# Designing a nanobody against an Escherichia coli putative chaperone

How does a binder grip a surface where oily side chains sit beside charged ones? This site on a putative chaperone protein from Escherichia coli mixes leucines, methionine and aromatic rings with glutamates, on helices bordered by loops. Covering the oily groups is generally favorable, but taking water away from their charged neighbors has a cost.

The target sequence is: MGQGDAMYELGKYYLTNNDDPENNAEAIQWLTGAAQRGRIEAIFLLAEMYLYGTKDIAKDENHALHWYEKATRLGSTEAQHQTAAMYAQGTGTKIDNKQAWMWLTIAGNNNPWIEKDALRCLMSEQDIQDAEQTAANCKRLLRI

The starting binder, a 112-residue nanobody, is: EVQLVESGGGLVQAGGSLRLSCVASGIRYNYFRQAWYRQPPGNERDWVATIFHDNTEYADSVKGRFTVSRDNAKNTLYLQMNSLEPEDTATYYCWDRLNEIWGQGTLVTVSS

The two are predicted to dock like this:
Amino acid sequence: MGQGDAMYELGKYYLTNNDDPENNAEAIQWLTGAAQRGRIEAIFLLAEMYLYGTKDIAKDENHALHWYEKATRLGSTEAQHQTAAMYAQGTGTKIDNKQAWMWLTIAGNNNPWIEKDALRCLMSEQDIQDAEQTAANCKRLLRI
Amino acid sequence: EVQLVESGGGLVQAGGSLRLSCVASGIRYNYFRQAWYRQPPGNERDWVATIFHDNTEYADSVKGRFTVSRDNAKNTLYLQMNSLEPEDTATYYCWDRLNEIWGQGTLVTVSS
């Protein structure tokens, strides 16, 4: 078991064996360490805490996007869909339809939050071609 | 052992309503993401609705007709489905991020 896996299991243990389920300070420490080491499940738990806010973490959509982008580059299809949606909707970032299109292209068309056809209405053909070329390059370089 | 058990599925006529339940055993309060998905016959599993803390999100196809909620004291996730259409026919699954598990599914059939 790698160090990130052990940190994730400790973080989960504190989340599930906490007498005060709204107090997650110890869990957050371990989950942050696991997320920093690329444990995707820890990244998702931490990103969700930032996205909506908890007692222990103030809502910060930009910080949530940072974590989702890490999981995205590690090849998580779920994170790729989440990141695409955040760029298309301007959540934690300025709207960036080219980034959204790029990640939709890599992850596939079944995004639960945005549809590629709707996004196409907001983009020029050159923007789409640029985003698709970037997607192909990213797939090759990240081996995803 | 943590398990999710869905219930409340069945046969209903178009325009009718059903309430699905997903009971989580082996956990206490859960404020993390939980979701409903559905798998229509012969198709892939599609997202339906999500809840995290007090925030809810819905697929466009179910907005205004479906409501997700949860009762943390009972560790139960609900999906209230109103104005059901034949296109809502599917096996419905609950999913829990914290425990990384799916339920076994409950079949909903909406007849014309």
């Amino acid at each position: 078991m790698g160090q990130g896996d052990a940190m994730y299991e400790l973080g989960k243990y504190y989340l599930t064996n906490n007498d005060d389920p709204e107090n997650n300070a110890e869990a957050i420490q371990w989950l942050t360490g696991a997320a920093q080491r690329g444990r995707i499940e820890a990244i998702f738990l931490l990103a969700e805490m930032y996205l909506y806010g908890t007692k222990d973490i103030a809502k910060d959509e930009n910080h949530a996007l940072h974590w989702y982008e890490k999981a995205t580059r590690l090849g998580s299809t779920e994170a790729q869909h989440q990141t695409a949606a955040m760029y298309a909707q301007g959540t934690g970032t300025k709207i960036d339809n080219k980034q959204a299109w790029m990640w939709l292209t890599i992850a596939g068309n079944n995004n639960p939050w945005i549809e590629k056809d709707a996004l196409r209405c907001l983009m020029s053909e050159q923007d789409i071609q640029d985003a698709e070329q970037t997607a192909a390059n990213c797939k090759r370089l990240l081996r995803i | 052992e943590v398990q999710l058990v869905e219930s409340g599925g069945g046969l209903v006529q178009a325009g009718g309503s059903l309430r699905l339940s997903c009971v989580a055993s082996g956990i206490r309060y859960n404020y993390f993401r939980q979701a409903w998905y559905r798998q229509p016959p012969g198709n892939e599993r599609d997202w339906v609705a999500t809840i995290f803390h007090d925030n809810t999100e819905y697929a466009d196809s179910v907005k205004g007709r479906f409501t997700v909620s949860r009762d943390n004291a009972k560790n139960t996730l609900y999906l209230q489905m109103n104005s059901l259409e034949p296109e809502d026919t599917a096996t419905y699954y609950c999913w829990d991020r914290l425990n990384e598990i799916w339920g076994q599914g409950t079949l909903v059939t909406v007849s014309s």

All structures and binding outcomes here are computed, not measured. Numbering runs sequentially along each chain and follows no antibody scheme.

At the start, all three binding loops touch the target. Binder Phe32 in CDR1 and Leu98 in CDR3 rest on target Leu15 and Leu45, while binder Phe52 in CDR2 meets target Tyr52. Binder Arg33 and Arg97 pair with target Glu48. Each variant mutates the best binder so far, called the parent, and is compared with it.

1. Problem: How should a variant with Tyr31 to Leu, Phe52 to His and Arg97 to Ile rank against the parent? Solution: Far below it in predicted binding. In the parent, Tyr31 touches target Pro21 and Glu22, Phe52 covers target Glu48, Met49 and Tyr52, and Arg97 forms salt bridges with target Glu48 and Glu78. The variant cannot be placed reliably, so its contacts cannot tell us which loss matters.

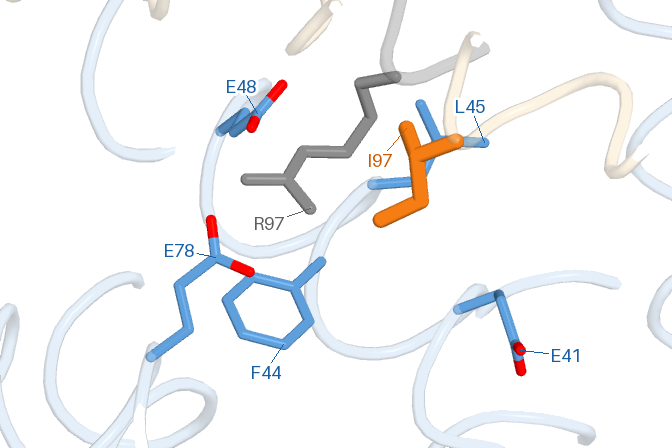
Arg97 to Ile near target Phe44, Glu48 and Glu78, with the old side chain gray, the new one orange and target residues blue. Throughout, dashed lines are the polar contacts of just the one model drawn; only those that persist from model to model count as bonds in the text.

2. Problem: Up, down or flat: how does Glu57 to Gly in CDR2 affect predicted binding? Solution: Up, and this variant becomes the parent. Glu57 hydrogen-bonds to target Tyr52 and Trp113, whereas glycine only grazes target Pro112 and Trp113. The binder shifts, losing its Tyr29 contact with target Pro21 but bringing its Arg33 to target Glu78 and Gln82. Removing the side chain plausibly allows a better overall fit.

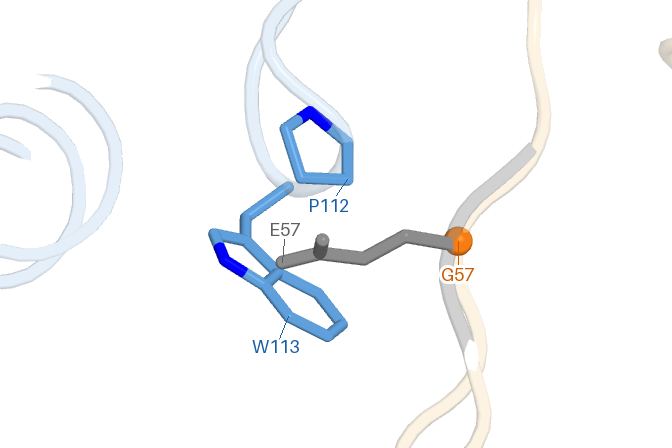
Glu57 to Gly near target Pro112 and Trp113, with the old binder overlaid on the new pose.

3. Problem: Where does Tyr31 to Leu with Arg97 to Leu stand relative to the parent? Solution: Far behind in predicted binding. Tyr31, which now rests on target Thr54, gives way to a leucine that hardly reaches it. Leu97 still lies against target Phe44, Leu45 and Glu48 but cannot form salt bridges. Oily contact alone seems insufficient here, though either mutation could be responsible.

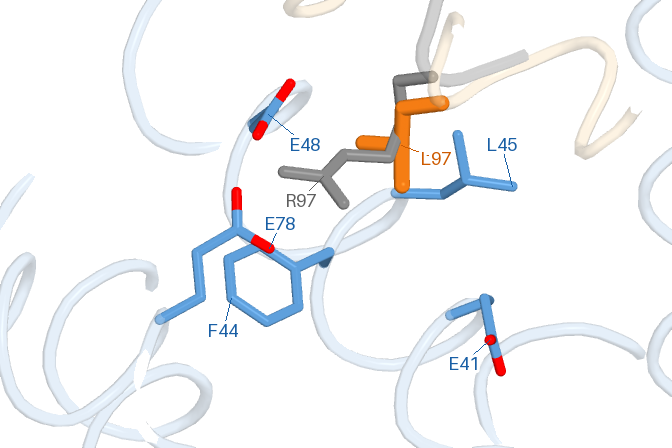
Arg97 to Leu beside target Phe44, Leu45, Glu48 and Glu78.

4. Problem: Is Arg33 to Tyr with Arg97 to Gln likely to strengthen binding? Solution: No, it is predicted to weaken it greatly. The parent's arginines both engage target Glu48 and Glu78, and Arg33 also hydrogen-bonds to target Gln82. No dependable arrangement emerges for the variant, perhaps because neutral side chains leave this acidic patch without its positive partners.

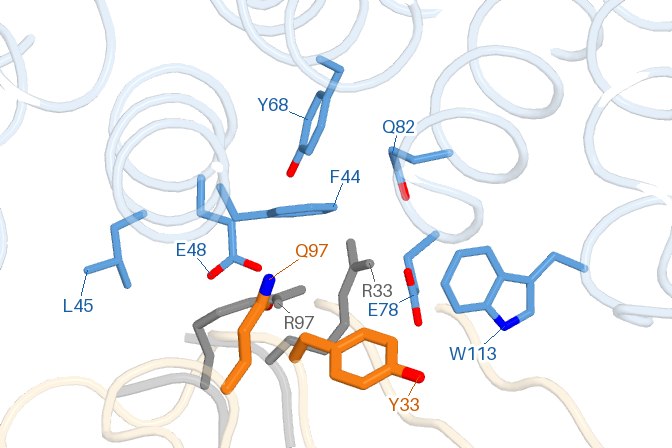
Arg33 to Tyr and Arg97 to Gln near target Glu48, Glu78 and Gln82.

5. Problem: Is the variant with Asn55 to Asp and Asn99 to Tyr predicted to be the better binder? Solution: Yes, predicted better, and both mutations carry forward. In CDR2, position 55 switches its hydrogen bond from target Tyr52 to Trp113. In CDR3, Asn99 only brushes target Lys12, while the larger tyrosine settles on target Thr16. Binder Tyr31 and Tyr58 also gain hydrogen bonds to the target backbone. Either mutation could supply the benefit.

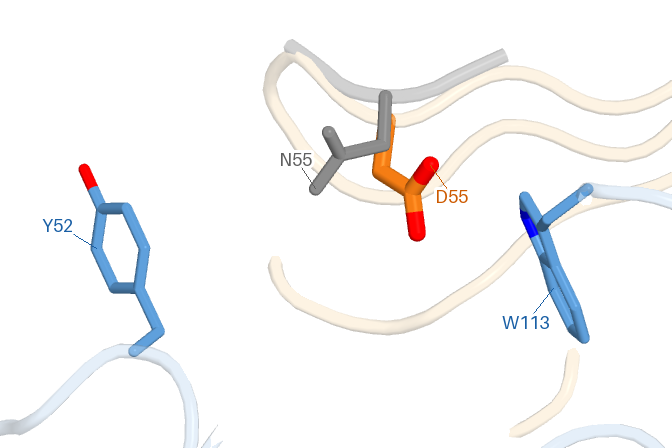
Asn55 to Asp beside target Tyr52 and Trp113.

6. Problem: Will Arg28 to Ala, Arg33 to Lys and Arg97 to Asp let the binder engage more strongly? Solution: No, much less strongly, by prediction. The variant has no trustworthy pose, so we can only reason from chemistry. Alanine cannot keep the salt bridge from CDR1 to target Asp19. Lysine preserves charge at 33, but Asp97 would bring a negative charge toward target Glu48 and Glu78.

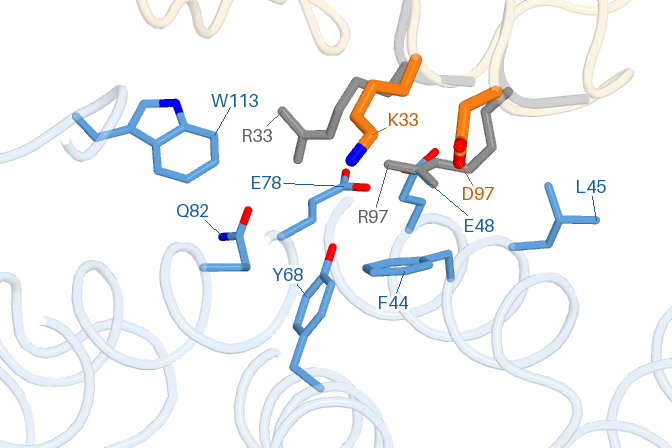
Arg33 to Lys and Arg97 to Asp, overlaid on the parent's pose, near target Glu48, Glu78 and Gln82.

7. Problem: How should Leu98 to Phe with Glu100 to Gln, both in CDR3, rank against the parent? Solution: Below it in modelled binding. Phe98 keeps target Leu15 and Thr16 but loses Leu45. Gln100 retains a hydrogen bond to target Tyr8 and removes a like-charge encounter with target Glu41, at the price of the salt bridge to target Lys12. Relieving that repulsion apparently does not repay the combined losses.

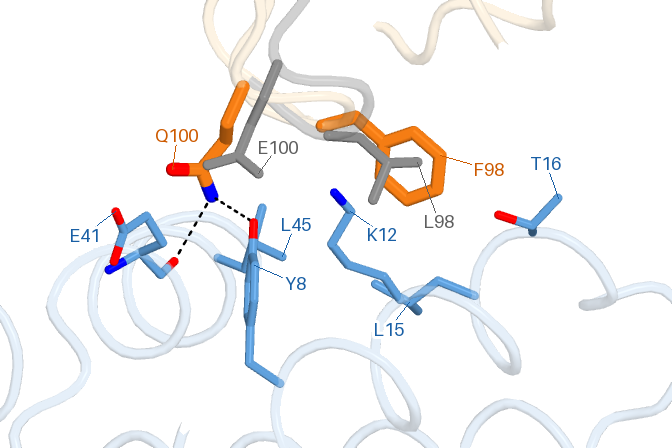
Leu98 to Phe and Glu100 to Gln among target Tyr8, Lys12, Leu15, Glu41 and Leu45.

8. Problem: Does predicted binding go up, go down or stay flat with Phe32 to Asn and Tyr58 to Leu? Solution: Sharply down. Phe32 nestles among target Leu15, Leu45, Glu48 and Met49, where the small, polar asparagine finds no lasting contact. In CDR2, Leu58 loses the backbone hydrogen bond to target Pro112. Uncovering the oily patch is a likely cause, although the mutations are not separated.

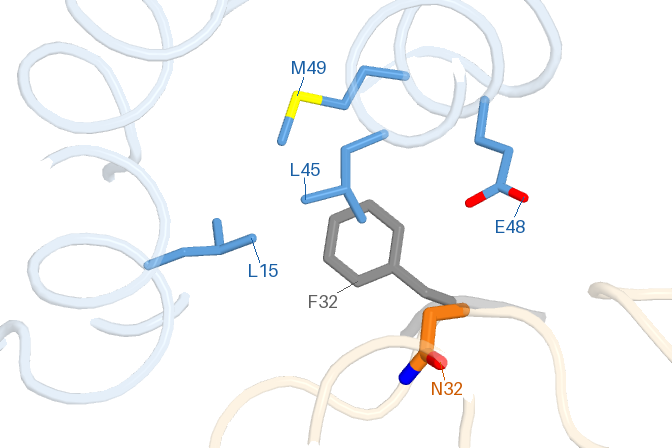
Phe32 to Asn beside target Leu15, Leu45, Glu48 and Met49.

9. Problem: Where does a variant with Arg28 to Asn, Tyr58 to Phe and Arg97 to Gln stand? Solution: Behind the parent in predicted binding. Asn28 lets go of target Asp19, and Phe58 lacks the backbone bond to target Pro112. Gln97 touches target Leu45 and hydrogen-bonds to Glu48, which may only partly replace arginine's salt bridges.

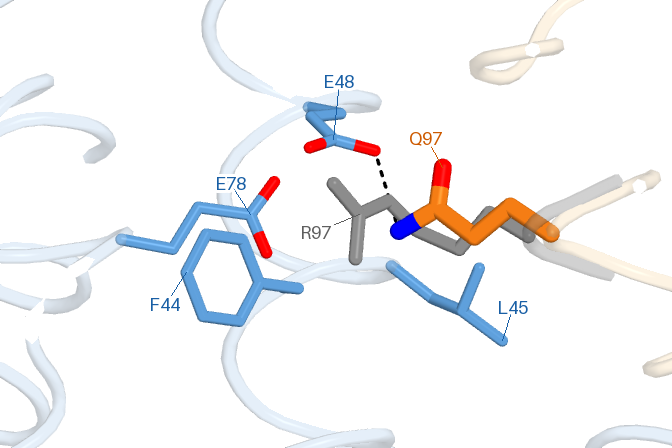
Arg97 to Gln near target Phe44, Leu45, Glu48 and Glu78.

10. Problem: Are Tyr29 to Pro, Phe52 to Ala and His53 to Gly likely to strengthen binding? Solution: Yes, the prediction improves, and this becomes the parent. Position 29 has no stable contact before or after. Ala52 gives up target Glu48 and Leu51 but stays on target Tyr52, adding a hydrogen bond through its own backbone. Gly53 only skims that tyrosine, where histidine packed against it. Elsewhere, binder Arg28, Arg33 and Trp47 gain contacts with target Asn18, Glu78 and Asn110, respectively, though Arg33 loses its salt bridge to target Glu48. A slimmer CDR2 may seat better, but proline could also contribute.

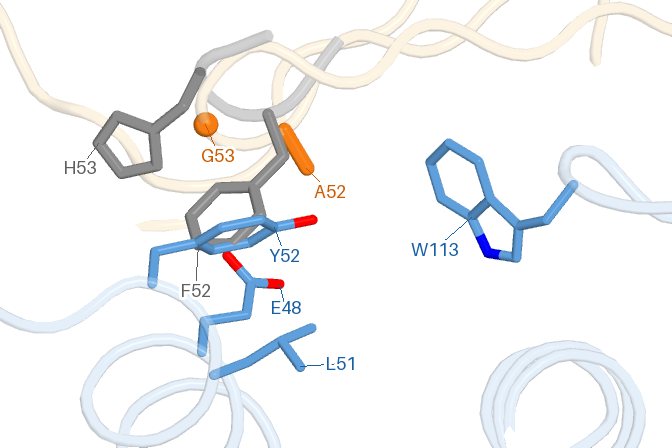
Phe52 to Ala and His53 to Gly near target Glu48, Leu51 and Tyr52.

11. Problem: Is Tyr31 to Ile with Arg97 to Leu predicted to give the better binder? Solution: No, predicted far worse. Ile31 trades packing on target Thr54 for glancing contacts. Leu97 keeps target Phe44 and Leu45 but loses the salt bridges to Glu48 and Glu78. Binder Arg33 regains its bridge to target Glu48, apparently without making up the difference.

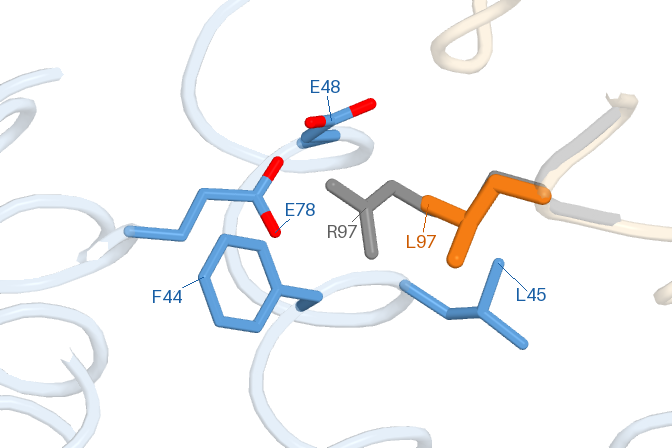
Arg97 to Leu among target Phe44, Leu45, Glu48 and Glu78.

12. Problem: Will Tyr31 to Ile, Asp55 to Tyr and Tyr99 to Val tighten the binder's hold? Solution: No, the modelled hold is much weaker. Position 31 moves from target Thr54 to Tyr52. The parent's Asp55 now hydrogen-bonds to target Tyr52 and leans on Trp113; Tyr55 touches both rings but lacks that bond. Val99 scarcely reaches target Thr16. Any of these changes could contribute.

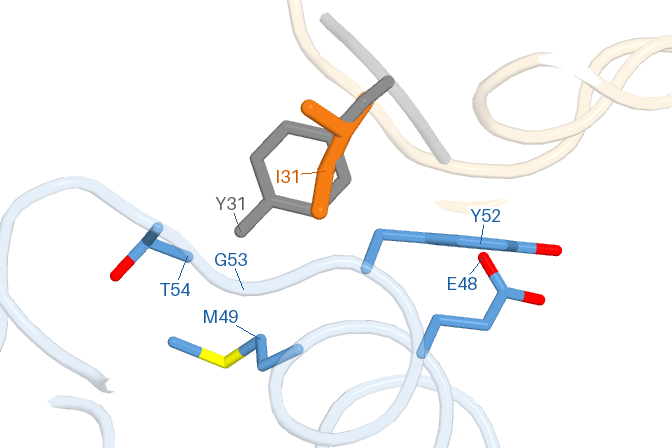
Tyr31 to Ile near target Tyr52, Gly53 and Thr54.

13. Problem: How should Asp55 to Ile alone rank against the parent? Solution: Far below it in predicted binding. Isoleucine touches target Tyr52 but loses the hydrogen bond to it and the packing on target Trp113. Binder Arg28, Arg33 and Trp47 lose contacts too. This isolated mutation suggests that the two target rings, each bearing a hydrogen-bond donor, prefer a compact acceptor nearby.

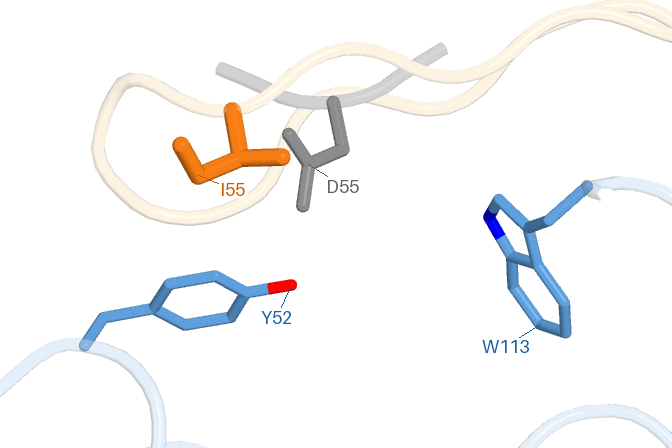
Asp55 to Ile beside target Tyr52 and Trp113.

14. Problem: Up, down or flat: what do Pro29 to Thr, Tyr31 to Asn and Tyr99 to Asn do to predicted binding? Solution: Down. Position 29 still has no regular partner. The parent's tyrosines rest on target Thr54 and Thr16, while the asparagines make only faint contact, probably because they lack the reach and broad face of a ring.

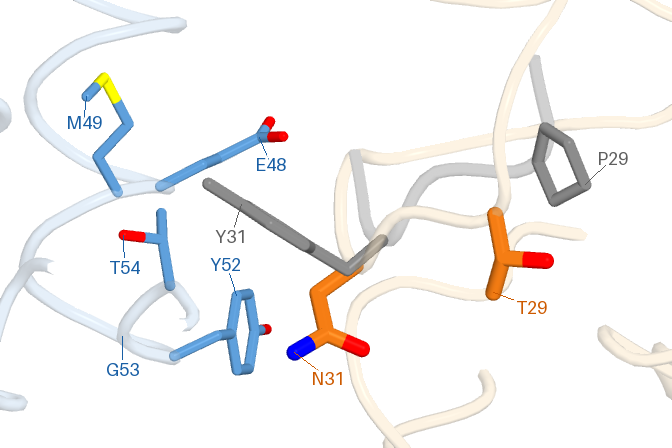
Tyr31 to Asn and Pro29 to Thr, shown with target Tyr52, Gly53 and Thr54.

15. Problem: Where do Arg28 to Leu, Arg33 to Ser and Arg97 to Leu leave the binder relative to the parent? Solution: Far behind in computed binding. These arginines supply the parent's salt bridges to target Asp19, Glu48 and Glu78. Lost charge pairing is a reasonable explanation, but the variant's placement is too uncertain to confirm it.

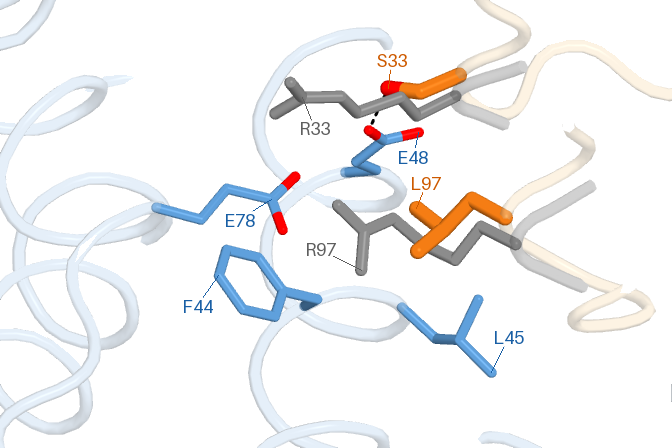
Arg33 to Ser and Arg97 to Leu near target Phe44, Glu48 and Glu78.

16. Problem: Are Tyr31 to Glu, Gly57 to Arg and Tyr58 to His likely to strengthen binding? Solution: No, they are expected to weaken it. Glu31 loses target Thr54, and His58 loses a light touch on target Asn111 and Pro112. Arg57 gains packing on target Trp113, but binder Trp47 slips from target Asn110 and Pro112 to Asn111. Renewed bulk at 57 may disturb the fit along this loop.

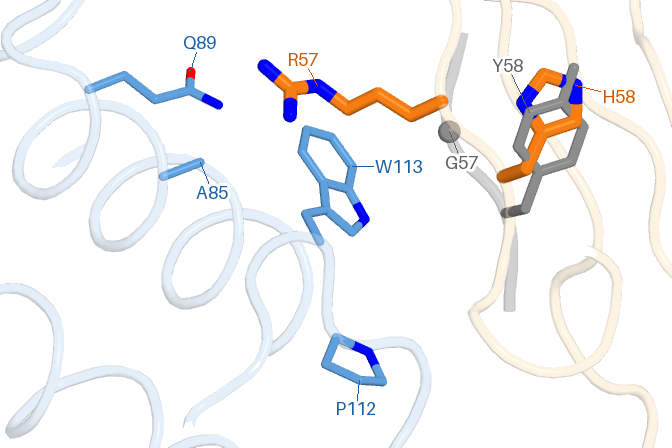
Gly57 to Arg and Tyr58 to His near target Pro112 and Trp113.

The best design overall is variant 10, predicted to bind far better than the start. It carries Tyr29 to Pro, Phe52 to Ala, His53 to Gly, Asn55 to Asp, Glu57 to Gly and Asn99 to Tyr.

Its sequence is: EVQLVESGGGLVQAGGSLRLSCVASGIRPNYFRQAWYRQPPGNERDWVATIAGDDTGYADSVKGRFTVSRDNAKNTLYLQMNSLEPEDTATYYCWDRLYEIWGQGTLVTVSS

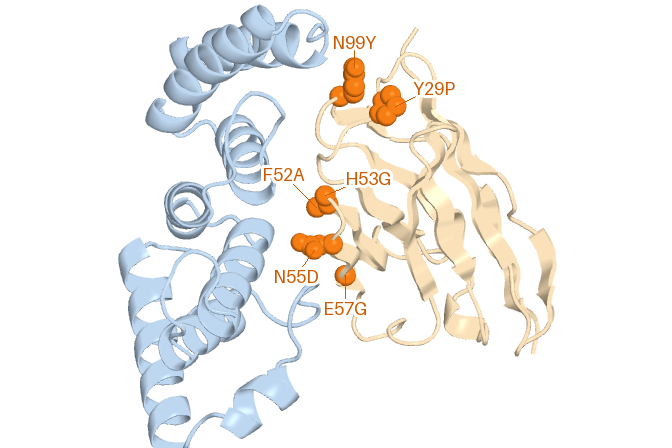
The final complex, with the target pale blue, the binder pale orange and side chains that differ from the start as orange spheres.

What does this target want? The predictions favor arginines facing its acids: binder Arg28 at target Asp19, Arg33 at target Glu78, and Arg97 at target Glu48 and Glu78. Arg97 seems especially well suited because it also lies across target Phe44 and Leu45. Binder Phe32 and Leu98 cover the oily patch, Tyr31 and Tyr99 reach target threonines, and Glu100 pairs with target Lys12. These preferences all rest on combined mutations.

In CDR2, single mutations support glycine at 57 and aspartate at 55, and small residues at 52 and 53 are favored as part of a set. Binder framework residues Trp47, Asp60 and Lys63 meet the target loop from Asn110 to Glu115, though none is varied. The predictions argue against neutralizing or reversing the arginines' charge, removing the rings at 31, 32 and 99, putting a hydrophobic side chain at 55, and restoring a long one at 57.